# Reading a helical interface on an Hsp70 family protein, swap by swap

The target is an Hsp70 family protein from Campylobacterales, shown here as a stretch that may be one domain of it.

Target sequence: GLSDSEIEKMVKDAELHKEEDARKKEVIEARNQADSLAHQTQKSLDEHKTNLNENDANEIQNAINALKECVKNDNATKVELEDKTKLLAQAAQKLGEAMANKNNAEQPKKKDDDVIDAEVE

Starting minibinder: SDSSDDEFSDLFNEIFKLLYIVKKLEKNPDKSDNDEEVRRLKRKIAKLLDRVEEAADKASDEDGEDEDEIPLLFFLLRILFDLFEDVRKKIRRR

Backbone model:
Amino acid sequence: GLSDSEIEKMVKDAELHKEEDARKKEVIEARNQADSLAHQTQKSLDEHKTNLNENDANEIQNAINALKECVKNDNATKVELEDKTKLLAQAAQKLGEAMANKNNAEQPKKKDDDVIDAEVE
Amino acid sequence: SDSSDDEFSDLFNEIFKLLYIVKKLEKNPDKSDNDEEVRRLKRKIAKLLDRVEEAADKASDEDGEDEDEIPLLFFLLRILFDLFEDVRKKIRRR
Repeated sequence: GLSDSEIEKMVKDAELHKEEDARKKEVIEARNQADSLAHQTQKSLDEHKTNLNENDANEIQNAINALKECVKNDNATKVELEDKTKLLAQAAQKLGEAMANKNNAEQPKKKDDDVIDAEVE
Repeated sequence: SDSSDDEFSDLFNEIFKLLYIVKKLEKNPDKSDNDEEVRRLKRKIAKLLDRVEEAADKASDEDGEDEDEIPLLFFLLRILFDLFEDVRKKIRRR
């Protein structure tokens, strides 16, 4: 039969595998979110590229590409995925500016969502 | 395009517009109109959350075409909300 120390080692090994499975699930979730963000940001960049200077558009594109490469990497950690996701979100704030400027320039039939300020301070 | 795709794209774009506005507040914490802008943003974020929750309810009731896109919207809303709360605390502490 197995000694007490051998049994204890087997239990510790099982606990380590359980923790590894939880970490793998977190990575899969981060990967799915990162993939969706890269895809949707690419669509928004393509729609609004003419309202961005070339440097900003390139910065956003580079952040999309870096995130896509991270998503393709089977060995990417949760931290790497989250870091690239945050970098893309930061770069995409310039898309938010382009979208806001487009609305101001073209015109405001779209103000119907944000107009009524009925809340009292 | 499909009406659900239009709604998702509208929600996605709105989140990034609000992220930009919140980031501007962070850079200008001393402006006199910040309390009004914070109140306006709070209302816009709450309205946006309601729209995302409605989209999530529709996705769970239908064939689930938007199932992967809904978690992205909540993920981005969490980023927006966390940044807004940090900025709101900086302005209040001021």

Everything below, both the structures and the verdicts on them, is a model's computed view of the interface; nothing was measured at the bench.

## 1. Pro71Gly

This variant made one swap, on the binder's helix 3. It scored level with the starting design, which stayed the current lead. Pro71 had only grazed the target's Gln33, and Gly71 did the same, although the binder settled in a slightly different pose. With so little contact before or after, there was little for the swap to change.

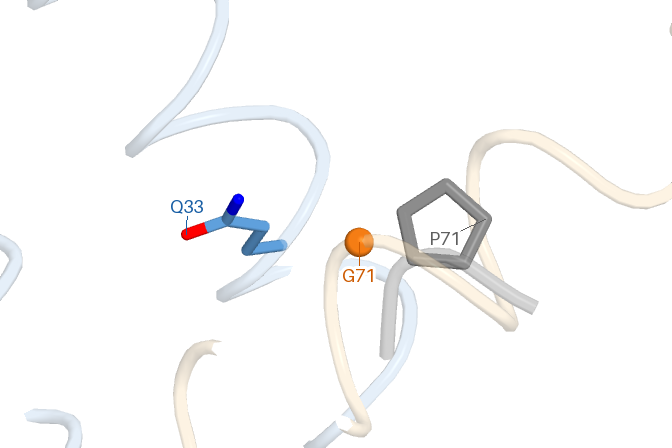
Pro71Gly beside the target's Gln33, with the old side chain in gray, the new one in orange and the target in blue. Only one of the repeated predictions is pictured each time, with dashes for its possible hydrogen bonds; only those that persist from model to model count as bonds in the text.

## 2. Arg39Lys/Asp68Asn/Pro71Gly

Here Pro71Gly returned with two further swaps, Arg39Lys on helix 2 and Asp68Asn on helix 3. Predicted binding was stronger than the starting design's, and all three swaps were carried forward. Position 39 had no steady target contact with either residue. Asp68 had none either, but Asn68 packed against the target's Asn32, perhaps because an uncharged amide suits a polar neighbor. Pro71Gly alone had changed nothing, so the gain probably needed at least one of the other two swaps; which one is unresolved.

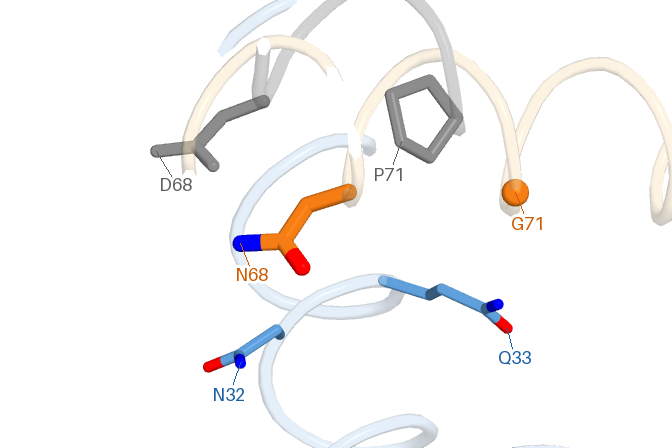
Asp68Asn and Pro71Gly near the target's Asn32 and Gln33.

## 3. Asp5Glu/Phe8Ile

Both swaps lay near the start of helix 1. The variant was predicted to be tolerated, no better and no worse than the current lead, so neither swap was kept. Residue 5 touched nothing on the target in either form, and Phe8 had lost its steady contact in the lead; Ile8 just brushed the target's Gln40. The pose shifted, and binder Phe12 gained contacts with the target's Leu37, Thr41 and Ser44 while Phe16, Leu72 and Phe75 each lost one. These changes may have offset one another.

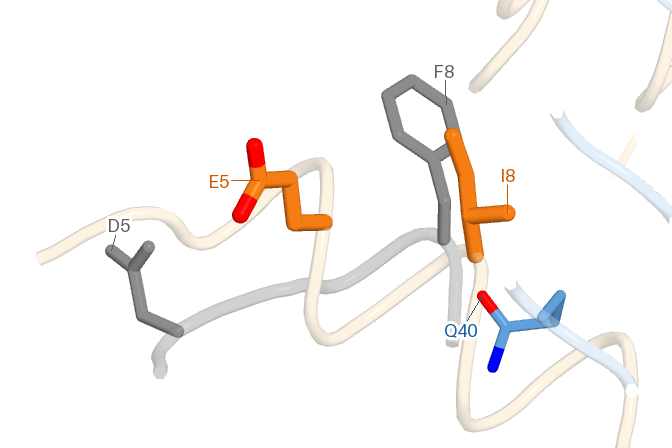
Phe8Ile and Asp5Glu near the target's Gln40, with the old binder laid onto the new pose.

## 4. Lys47Glu/Glu69Tyr

This variant combined a charge reversal on helix 2 with an aromatic residue on helix 3. It scored above the current lead and replaced it, with both swaps retained. Residue 47 had no steady target contact before or after. Glu69 had hydrogen-bonded to the target's Gln40; Tyr69 gave that up and packed across Ser36 and Gln40 instead. The broader aromatic surface may account for the improvement, though Lys47Glu was never tested apart from it.

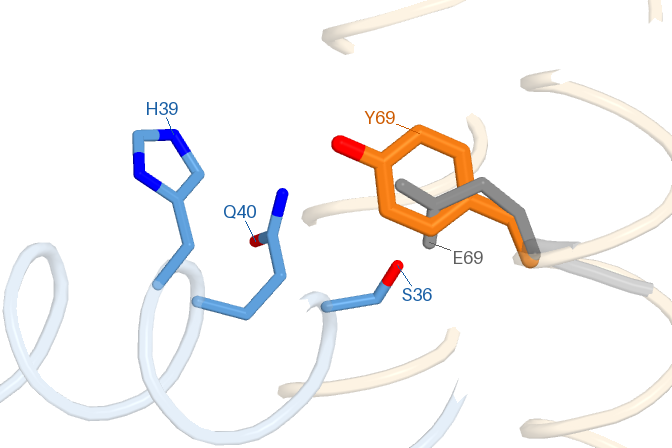
Glu69Tyr near the target's Ser36, His39 and Gln40, with the old binder laid onto the new pose.

## 5. Leu19Lys/Phe75Arg

Two hydrophobic residues, one on helix 1 and one on helix 3, became positively charged. The pair was predicted to be severely damaging, and the current lead stood. Lys19 kept Leu19's contact with the target's Gln93. Phe75 had packed on the target's Glu82 and Thr85, whereas Arg75 hydrogen-bonded to Gln33. In the shifted pose, binder Ser9 also lost its hydrogen bonds to Gln40 and Lys43. Placing charge where greasy side chains had been is a likely cost, but the two swaps cannot be separated.

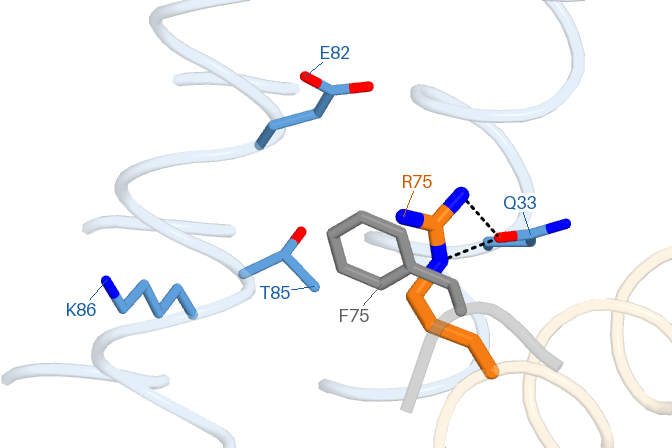
Phe75Arg among the target's Gln33, Glu82, Thr85 and Lys86.

## 6. Phe16Met/Glu85Gly

One swap fell in the middle of helix 1, the other on helix 3. Predicted binding was far weaker, and neither swap was adopted. Phe16 had packed on the target's Leu37 and Ala92, while Glu85 had no steady target contact. The model could not settle on a reliable placement for the new variant, so its contacts cannot be compared. Losing Phe16's aromatic ring is the more likely cause, given where it sat, but Glu85Gly was changed at the same time.

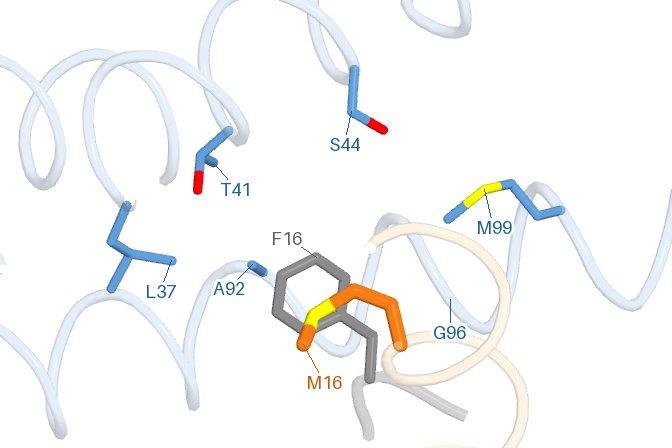
Phe16Met near the target's Leu37, Thr41, Ser44, Ala92, Gly96 and Met99.

## 7. Leu72Ala

A single swap trimmed a side chain on helix 3. It was favored by the calculation over the current lead and became the new one. Leu72 had packed on the target's Gln33, Ser36 and Leu37; Ala72 kept Gln33 and Leu37 but not Ser36. The pose moved, too: binder Phe12 regained Leu37, and Phe16 exchanged Leu37 for Thr41 and Leu95. A smaller residue here may let the helices sit better, so that losing one local contact is repaid elsewhere.

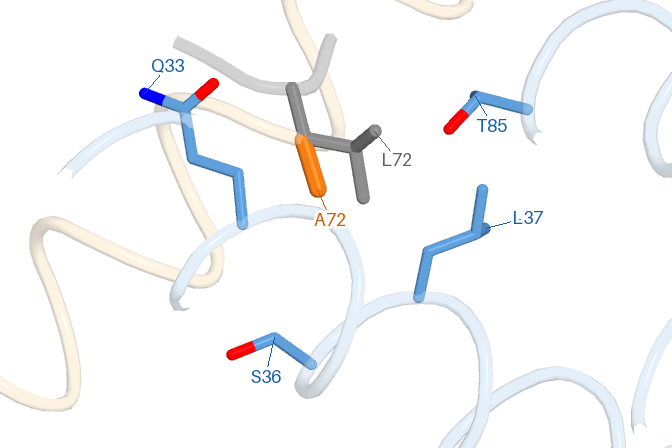
Leu72Ala near the target's Gln33, Ser36, Leu37 and Thr85.

## 8. Tyr20Asn/Arg43Trp

Tyr20 lies on helix 1 and Arg43 on helix 2. The variant matched the current lead without passing it, so the lead was unchanged. Tyr20 had packed on the target's Gln93, Gly96, Glu97 and Ala100. Asn20 lost Ala100 but hydrogen-bonded to Gln93, to both its backbone and its side chain. Arg43 had only a weak touch on Asp117, and Trp43 had no steady contact. New polar bonds may have made up for the lost aromatic packing.

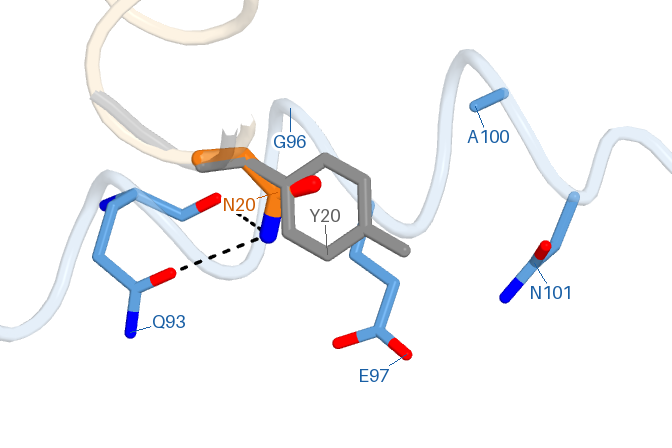
Tyr20Asn near the target's Gln93, Gly96, Glu97, Ala100 and Asn101.

## 9. Lys17Arg/Asn68Thr

These swaps changed a basic residue on helix 1 and a polar one on helix 3. Together they scored below the current lead and were dropped. Lys17 had packed on the target's Gly96 and Met99; Arg17 held only Met99. Thr68 kept Asn68's packing on Asn32 and added a hydrogen bond to Ser36. The visible loss was at position 17, where arginine's bulkier head may fit less well, but the pair leaves the cause open.

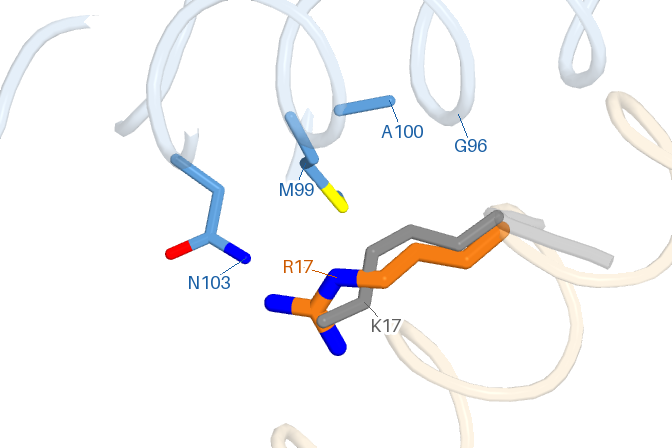
Lys17Arg near the target's Gly96, Met99, Ala100 and Asn103.

## 10. Ala72Pro

Position 72 on helix 3 was revisited, this time with proline. The swap was strongly disfavored by the calculation, and Ala72 remained. Pro72 still packed on the target's Gln33 but lost Leu37. Nearby, binder Asn68 no longer packed on Asn32, though its backbone gained a hydrogen bond to Ser36, and Tyr69 lost His39. Proline's rigid ring may have disturbed this stretch of the helix.

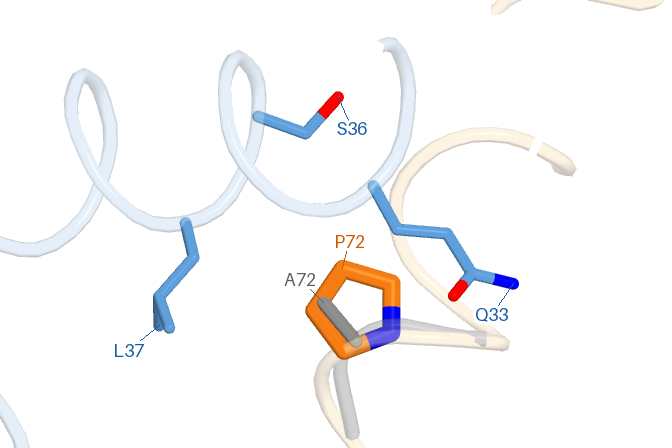
Ala72Pro near the target's Gln33, Ser36 and Leu37.

## 11. Ala72Gly

The same position then received glycine. Predicted binding was weaker than the current lead's, and Ala72 stayed. Gly72 kept only a faint touch on the target's Gln33 and lost Leu37, while binder Lys17 lost Gly96 and Phe16 gained Ser44. Glycine has no side chain to offer Leu37, which probably explains part of the cost.

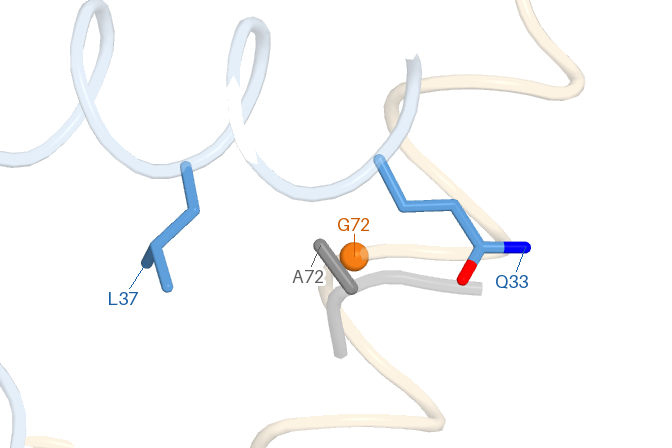
Ala72Gly near the target's Gln33 and Leu37.

## 12. Lys17Ala/Leu19Met/Lys23Ala

Three swaps on helix 1 shortened two lysines and exchanged one hydrophobic residue for another. The set was predicted to be damaging, and the current lead held. Ala17 kept only a light touch on the target's Gly96 and lost Met99; Ala23 likewise barely reached Gln93. Met19 preserved Leu19's packing on Ala89. The lost reach of the lysines is the likelier reason, though the swaps were not tested singly.

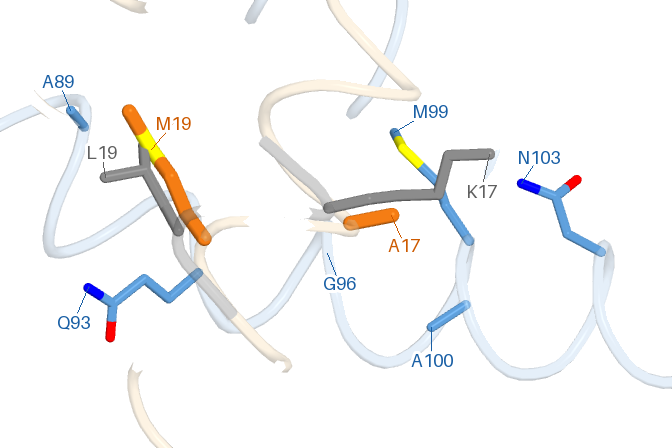
Lys17Ala and Leu19Met near the target's Ala89, Gln93, Gly96, Met99, Ala100 and Asn103.

## 13. Arg43Tyr

Helix 2 was altered at position 43 alone. The result was indistinguishable from the current lead, which kept its arginine. Arg43 had scarcely met the target's Asp117, and Tyr43 had no steady contact. A residue this loosely engaged appears to have little to lose.

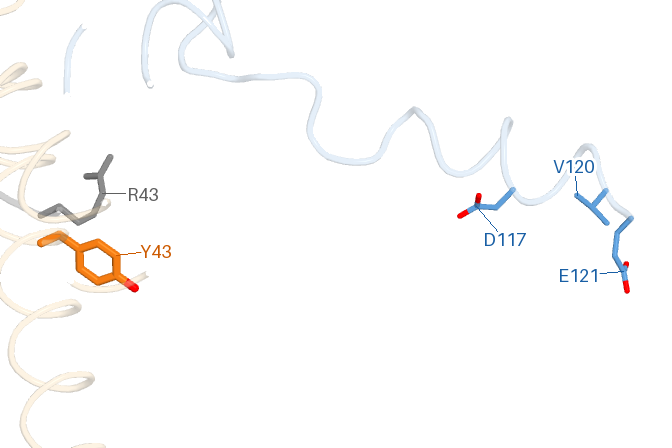
Arg43Tyr near the target's Asp117, Val120 and Glu121.

## 14. Asp6Glu/Asn68Asp

This variant lengthened an acid on helix 1 and restored the starting residue at position 68 on helix 3. It was predicted to be tolerated, with no gain, and the current lead continued. Asp6 had formed a salt bridge with the target's Lys43, which Glu6 reduced to a slight touch. Asp68 packed on Asn32 just as Asn68 had, and binder Ile79 gained Thr85. The contacts do not show why the weakened salt bridge cost nothing.

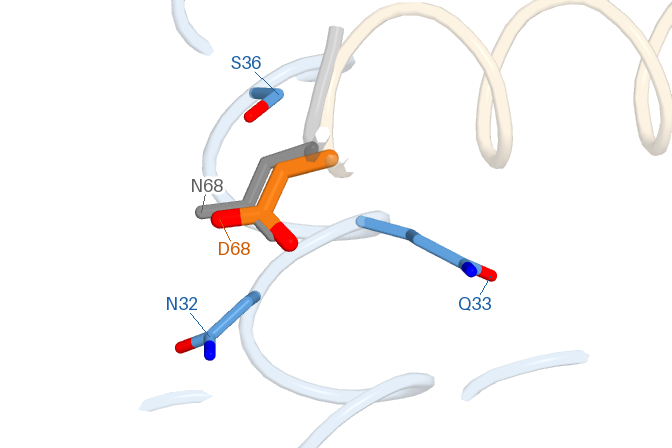
Asn68Asp near the target's Asn32, Gln33 and Ser36.

## 15. Phe8Ile/Phe75Thr

Two phenylalanines were replaced, one near the start of helix 1 and one on helix 3. The variant scored above the current lead and took its place, carrying both swaps forward. Phe8 had only skimmed the target's Gln40, and Ile8 had no steady contact. Phe75 had packed on Glu82 and Thr85; Thr75 touched Gln33 and Thr85 only lightly. Contacts were lost, not gained, so they do not explain the improvement.

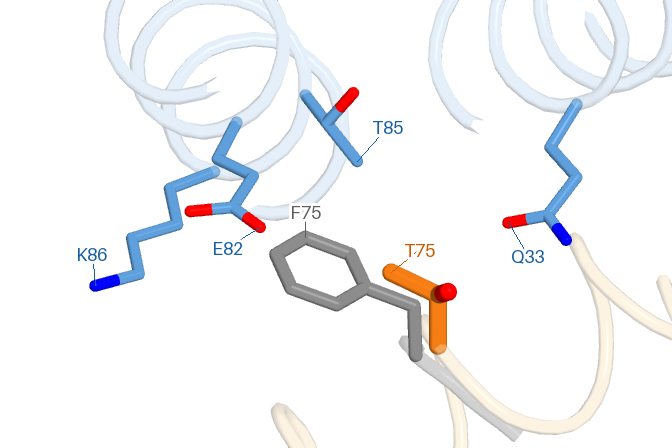
Phe75Thr near the target's Gln33, Glu82, Thr85 and Lys86.

## 16. Asp30Glu/Arg40Lys/Ile70Val

Three conservative swaps were spread over a loop, helix 2 and helix 3. Their combined score was on a par with the current lead's, and none was kept. No steady target contact existed at any of these positions, before or after. Like-for-like changes away from the interface would be expected to matter little.

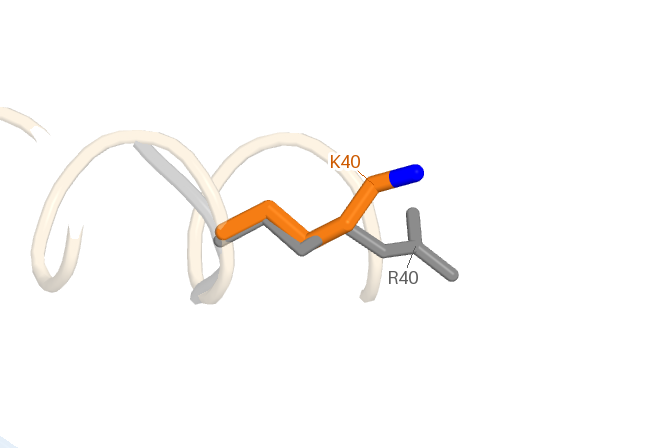
Arg40Lys, with the old binder laid onto the new pose and no target residue close enough to be drawn.

## 17. Tyr20Glu

Position 20 on helix 1 changed again, now to an acid. Predicted binding was weaker, and Tyr20 was retained. Glu20 still packed on the target's Gly96 and Glu97 but lost Ala100, while binder Thr75 gained a hydrogen bond to Gln33. Setting a negative charge beside Glu97 probably brought some repulsion, a problem that neutral Asn20 would not have had.

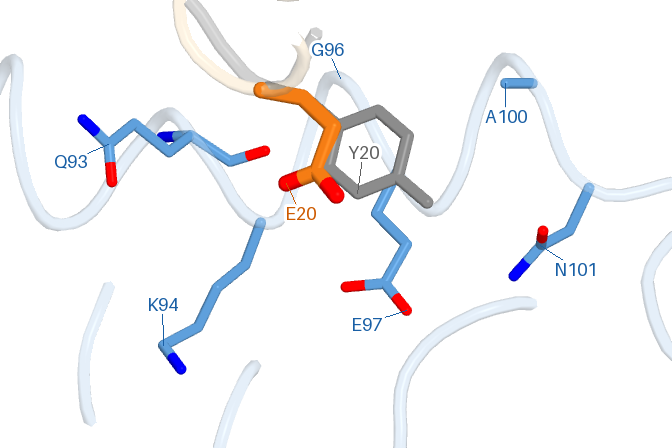
Tyr20Glu near the target's Gln93, Lys94, Gly96, Glu97, Ala100 and Asn101.

## The overall best

The best design was the Phe8Ile/Phe75Thr variant, which also carried Arg39Lys, Asp68Asn, Pro71Gly, Lys47Glu, Glu69Tyr and Leu72Ala. It was predicted to be far better than the starting design.

Final design: SDSSDDEISDLFNEIFKLLYIVKKLEKNPDKSDNDEEVKRLKRKIAELLDRVEEAADKASDEDGEDENYIGALFTLLRILFDLFEDVRKKIRRR

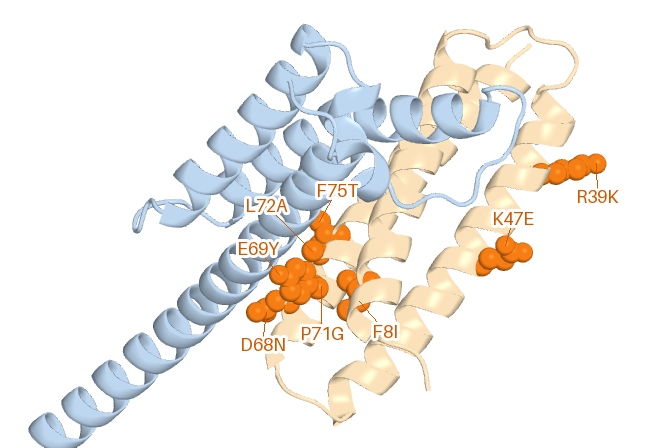
The whole final complex, with the target in pale blue, the binder in pale orange and the side chains that differ from the start as orange spheres.

## What this target wants from a binder

The predictions favor a binder that lays two helices, 1 and 3, against the target's helices. On helix 1, Phe12 and Phe16 supply aromatic bulk around the target's Leu37, Thr41, Ala92 and Leu95. Phe16 looks hard to replace, though its only test came with a second swap. Leu19 suits a hydrophobic residue: methionine kept its contact, while lysine appeared in a far weaker pair. Lys17 and Lys23 seem to earn their place through reach, although they too were tested only in combinations. Position 20 favors a neutral side chain, tyrosine or perhaps asparagine, over an acid beside Glu97.

On helix 3, position 72 gives the clearest lesson: alanine was favored over leucine, glycine and, above all, proline. Tyr69 offers useful aromatic cover for Ser36 and Gln40, probably the source of its pair's gain. Position 68 suits a small polar residue near Asn32, with little to separate asparagine from aspartate. Position 75 does not need phenylalanine; threonine came with a gain and arginine with a large loss, each alongside another swap.

The predictions advise against putting charge in place of hydrophobic contacts, and against proline or glycine at position 72. They also suggest that position 43 offers little to work with, and that more contact is not always better.